The target is a PoNe immunity protein domain-containing protein from Acinetobacter bereziniae.

Target sequence: MSLHMVIAQYSADFSSEQMKDSFLDLIPRFEAGWCNTENNDNKIYFDGYIQALWMVSLAILLDVAVGDFQRIVNTLEGKNSQDMILDVLISTQLPRQKSEQLLYPQKFEFIKKLIDTQNIEGFKDYMDRKWYPSIKQTYWFDLDKNKNDVFFGYWRFESAAIVKLLKLDDTILKRQRYYPFDLIHQH

Starting minibinder sequence: MFEEALEILRLIAREVKSKKSFKRAAKYIKEPFKRQPGATEESIKELDRAIDEAFRESEKRRRRAQ

Co-folded model of the target and the binder:
């Protein structure tokens, strides 16, 4: 079972409960398979970073128990894994020192701005004018295409998790393409 | 990649509520396969046939259960 399964379930209008069941089954596989995700200077490869970001974000969005959340975080513990976005997400449930650094600043600075300013309108404007056009011509792959056999898609699960944690009014994002609005508003 | 994609879609097909929802998941899963360097028009058509078969088998199963 992989992240692709959980994301496919979301795309197929499965309930958050069905997604949570599959996500909980994913955790042991994530624990067993989380290795060799760092380059020679102990920086997580881009697709490894996306996987980490989505494991943490989906755990928040699906309201997994703190014990399961701790398992995910324990798995991610490694040498130079300091990233402001991951730190903010993790700190909501577990003690975490927050870095101001981004592992991938060129790709995620707009998320840092969302966190720092809480400006939903600015976030939407960036997605419409810059981010969405840029992904039409590229895949999620970065420095090492040979290790990117898995395609995770374009969903902004990390952004939705941040909106949830900061309790921001995301009404203008209701129809935003690749923003998983229903995952945080379905009750 | 092809086998993983098909396994995911078979699992999705068992519980999906509608053909529209299944097609959306299938579109998501097909996208990385279509963009692989080795993908051909023939391999994409073969994947499409396998996807349609998985959905039809799922529909038969649901009708029997009623």
């Amino acid at each position: 079972m992989s992240l692709h399964m959980v994301i496919a379930q979301y795309s197929a209008d499965f309930s958050s409960e069905q997604m949570k069941d599959s996500f909980l089954d994913l955790i042991p596989r994530f624990e067993a398979g989380w290795c060799n995700t760092e380059n020679n200077d102990n920086k997580i490869y881009f697709d490894g970073y996306i996987q980490a970001l989505w494991m943490v974000s989906l755990a928040i969005l699906l309201d997994v128990a703190v014990g399961d959340f701790q398992r995910i975080v324990n798995t991610l513990e490694g040498k130079n894994s300091q990233d402001m976005i991951l730190d903010v997400l993790i700190s909501t449930q577990l003690p975490r020192q927050k870095s101001e650094q981004l592992l991938y600043p060129q790709k995620f600075e707009f998320i840092k701005k969302l966190i720092d300013t809480q400006n939903i309108e600015g976030f939407k404007d960036y997605m419409d004018r810059k981010w969405y056009p840029s992904i039409k011509q590229t895949y999620w792959f970065d420095l090492d295409k040979n290790k990117n056999d898995v395609f995770f898609g374009y969903w902004r699960f990390e952004s939705a998790a941040i909106v949830k944690l900061l309790k921001l009014d995301d009404t203008i994002l209701k129809r935003q393409r690749y923003y998983p609005f229903d995952l945080i508003h379905q009750h | 990649m092809f086998e993983e994609a098909l396994e995911i879609l078979r699992l999705i097909a068992r519980e999906v509520k509608s053909k529209k929802s299944f097609k959306r998941a299938a579109k998501y899963i097909k996208e990385p396969f279509k963009r692989q360097p080795g993908a051909t028009e023939e391999s994409i058509k073969e994947l499409d046939r396998a996807i349609d078969e998985a959905f039809r088998e799922s529909e038969k199963r649901r009708r029997r259960a009623q």

All structures and changes in binding described here are computed predictions, not laboratory measurements.

What happens when L11A and I12N are made together in the binder's first helix? Predicted affinity is far lower, so the starting design remains the running best. Leu11 and Ile12 both lie against the target's Met5, and Ile12 also reaches its Ala8, Gln9 and Phe14. The mutant cannot be placed reliably on the target, perhaps because a short alanine and a polar asparagine together cover too little of this largely nonpolar patch.

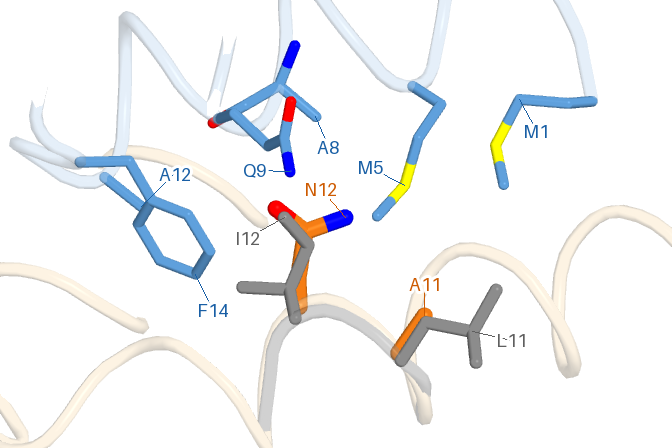
L11A and I12N overlaid on the starting pose near target Met5, Ala8, Gln9 and Phe14, with old side chains gray, new ones orange and target residues blue. The close-ups each come from a single predicted structure, whose polar contacts are dashed; a bond that most other predictions lack is treated as absent in the text.

What does E31W do in the second helix? It is predicted to strengthen binding and is carried forward. Glu31 only grazes the target's Phe151, whereas tryptophan rests against both Phe151 and Tyr154 and hydrogen-bonds to the latter. Its broad ring probably suits this aromatic pair.

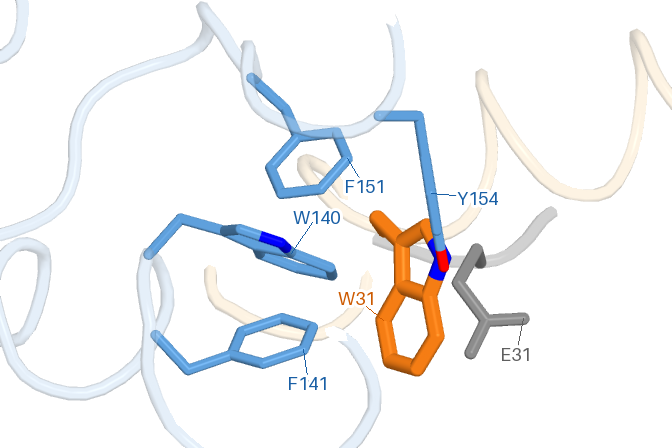
E31W beside target Trp140, Phe141, Phe151 and Tyr154.

Do two more aromatics on that helix, R24Y and R35F, help? This mutant is a far poorer predicted binder and is dropped. In the running best, Arg24 forms a salt bridge with target Asp13 and a hydrogen bond to the backbone of target Ser11, while Arg35 has no consistent partner. The mutant yields no dependable bound structure, and neither change can be blamed alone.

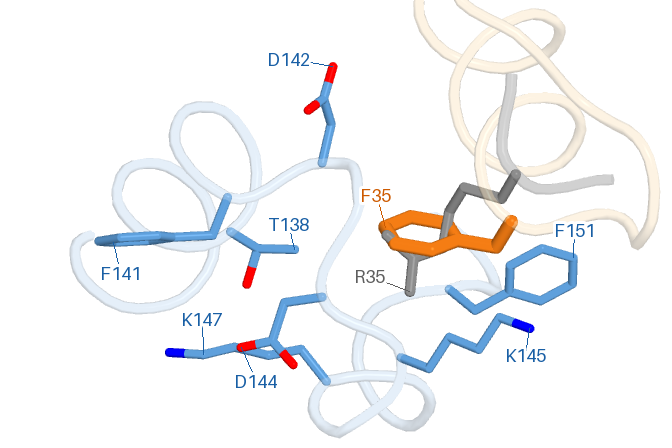
R35F with target Phe141, Asp142, Lys145 and Phe151.

How does L11Y fare? Its predicted effect is negative, so leucine stays. Tyrosine keeps the contact with target Met5, adds Gln9 and Phe14, and hydrogen-bonds to Gln9. Elsewhere, however, binder Ile12 loses target Met5, binder Ala25 loses target Ala8, and binder Glu15 loses its hydrogen bond to target Gln18. The bulky ring may gain its contacts at its neighbours' expense.

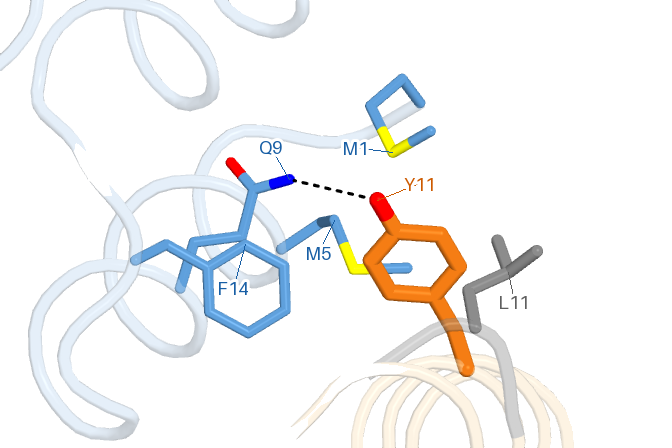
L11Y near target Met5, Gln9 and Phe14.

What if the second helix is trimmed with A25G and P32A? Predicted affinity is much higher, and both changes join the running best. Ala25 sits against target Ala8 and Ala12, and Pro32 against target His4 and Phe151; their replacements only skim the surface. The first helix also resettles: Leu11 gains target Gln9 and Phe14, while Ile12 gives up target Met5, Ala8 and Gln9. Glycine may allow a closer approach, and removing proline may relax the helix, but their contributions cannot be separated.

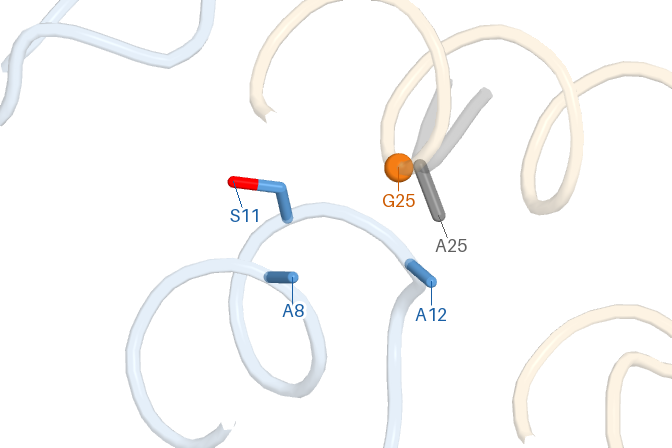
A25G opposite target Ala8, Ser11 and Ala12.

Does I8M, in the first helix, make a difference? Predicted binding is essentially unchanged, and isoleucine is retained. Methionine covers the same target residues, His4 and Met5, so one nonpolar side chain seems to stand in for another.

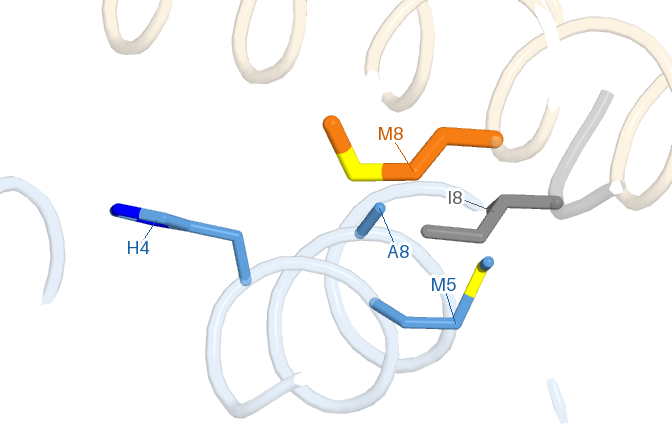
I8M beside target His4, Met5 and Ala8.

What comes of K27R in the second helix? The predicted effect is neutral, and the change is not kept. Lys27 has no settled contact with the target. Arginine reaches the target's Tyr139 but also nears its positively charged Arg177, so repulsion may offset the added packing.

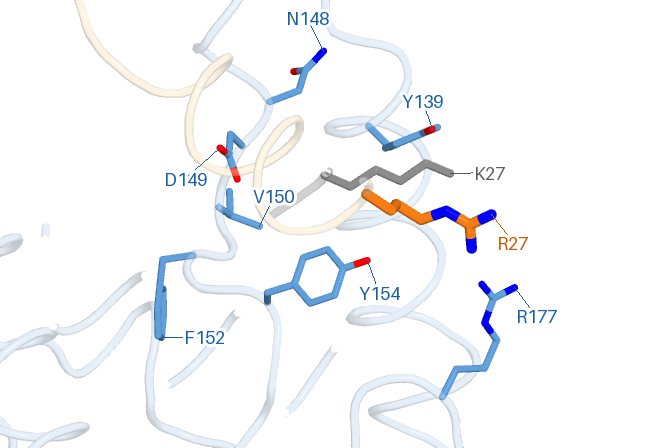
K27R with target Tyr139, Asn148 and Arg177.

And if K27R is paired with I12K? The pair is predicted to bind far worse and is discarded. Ile12 rests on target Ala12; lysine instead hydrogen-bonds to that residue's backbone and lies along target Phe14, while Arg27 meets target Asn148. The binder shifts, separating its Ile8 from target His4 and its Leu11 from target Met5. Since K27R alone is neutral, the likelier cause is the long, charged lysine on a nonpolar patch.

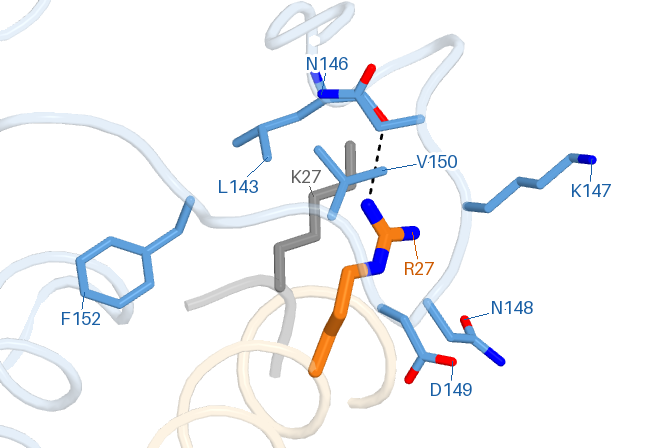
K27R in the double mutant, near target Lys147, Asn148 and Asp149.

What does the second-helix change Y28L bring? It is predicted to weaken binding greatly, so tyrosine stays. Tyr28 lies across the target's His4, Ile7 and Ala8 and hydrogen-bonds to His4. Leucine keeps Ile7 and Ala8 and picks up target Tyr154, but the binder moves, and its residues 1, 8 and 28 all lose His4. A shorter side chain without a ring or hydroxyl apparently cannot hold the same arrangement.

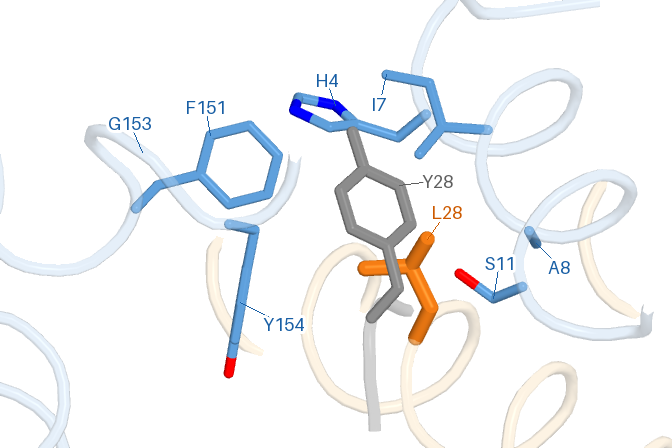
Y28L among target His4, Ile7, Ala8 and Tyr154.

How does I8L compare with the running best? Predicted affinity is about the same, and Ile8 remains. Like isoleucine and methionine, leucine nestles against target His4 and Met5, suggesting that the exact shape of this nonpolar side chain matters little.

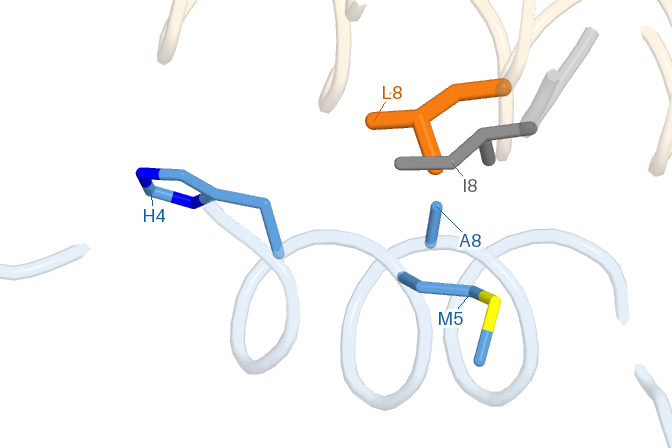
I8L next to target His4, Met5 and Ala8.

What about E4V, early in the first helix? The mutant is predicted to bind about as well and is not adopted. Glu4 only brushes target Ser2 and His4, and valine brushes just Ser2, so there seems little to gain or lose in this swap.

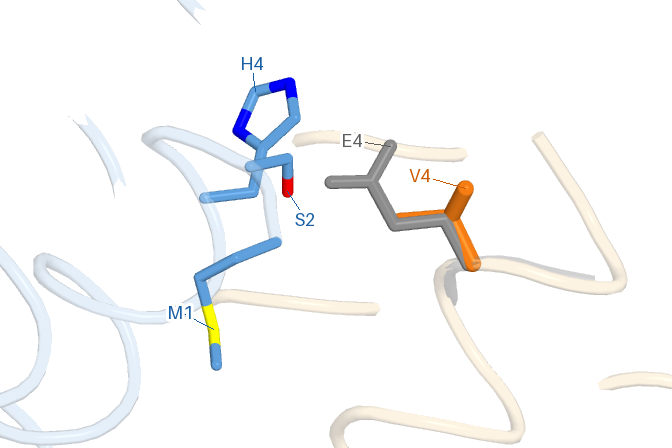
E4V near target Met1, Ser2 and His4.

What follows when L11E puts a charge on the first helix? Predicted binding hardly moves, and the running best stands. Glutamate loses leucine's contact with target Gln9 but still lies against Met5 and Phe14. Its carbon stem may supply enough of the same packing.

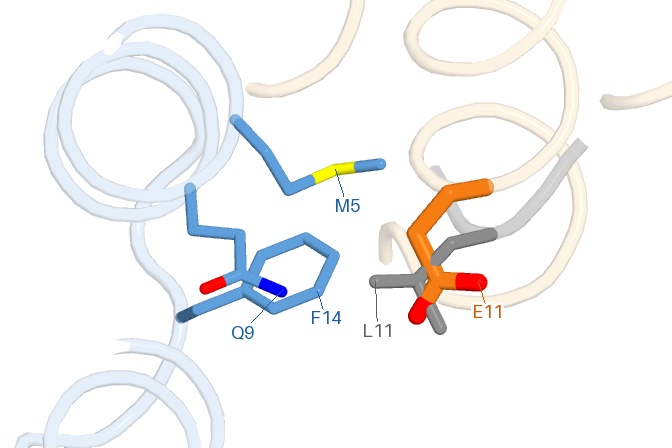
L11E beside target Met5, Gln9 and Phe14.

How does the second helix respond to G25I? Predicted affinity is much lower, so glycine is kept. Gly25 lightly meets the target's Ala8, Ser11 and Ala12, and with isoleucine no reliable complex emerges. A branched side chain probably has no room where the two helices come so close.

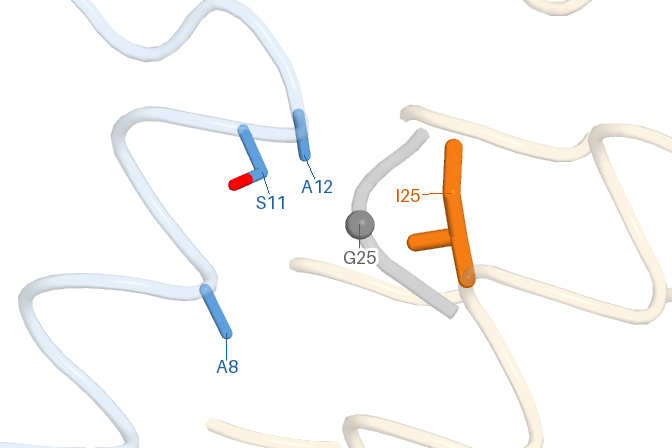
G25I facing target Ala8, Ser11 and Ala12.

What does R24N do, one residue away? It leaves predicted affinity roughly level and is not carried forward. Asparagine makes only glancing contact with target Ser11 and Asp13, giving up arginine's hydrogen bond and salt bridge. Those bonds therefore look dispensable, and their loss alone is unlikely to explain the earlier result for R24Y with R35F.

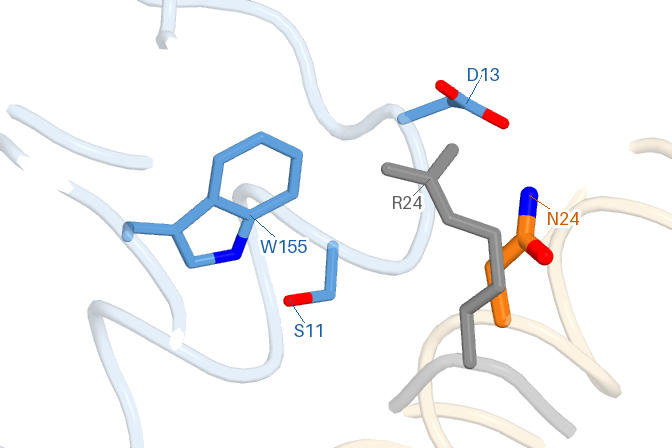
R24N with target Ser11, Asp13 and Trp155.

What is the effect of Y28R? The mutant is a much poorer predicted binder and is set aside. Arginine still hydrogen-bonds to target His4 and touches Ile7 and Ala8, but it no longer packs against His4, and the binder shifts with the same losses elsewhere as for Y28L. A hydrogen bond alone seems insufficient, which points to tyrosine's flat ring as important.

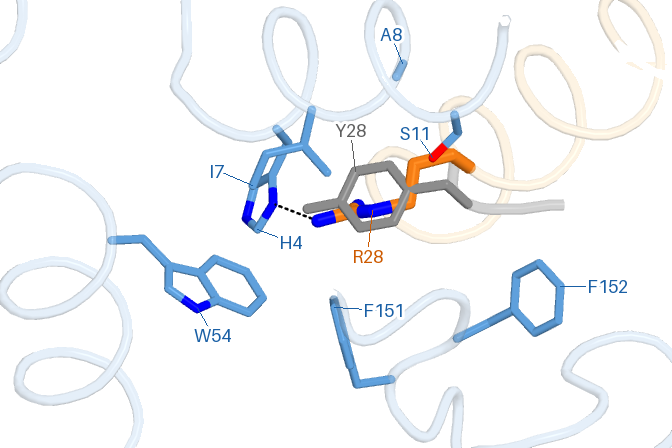
Y28R among target His4, Ile7, Ala8 and Ser11.

The best design overall carries A25G, E31W and P32A, and is predicted to bind far better than the start, with a confidently modelled interface.

Its sequence is: MFEEALEILRLIAREVKSKKSFKRGAKYIKWAFKRQPGATEESIKELDRAIDEAFRESEKRRRRAQ

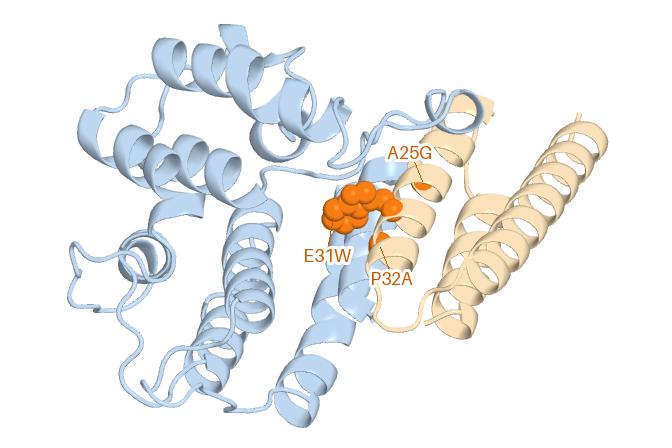
The final complex, with the target pale blue, the binder pale orange and side chains that differ from the start as orange spheres.

The predictions favor a binder that covers the target from His4 to Phe14 and also reaches its Phe151 and Tyr154. On the binder's second helix, that means tyrosine at 28 against target His4, tryptophan at 31 against the aromatic pair, and the small combination of glycine at 25 and alanine at 32. On the first helix, they favor a medium-sized nonpolar residue at 8, leucine or glutamate at 11 over target Met5 and Phe14, and isoleucine at 12. Binder positions 4, 24 and 27 each tolerate the single change tried there.

The predictions argue against bulk at 25, tyrosine at 11 and loss of the ring at 28. They also disfavor polar or charged residues at 12 and aromatics at both 24 and 35, although that evidence comes only from paired changes.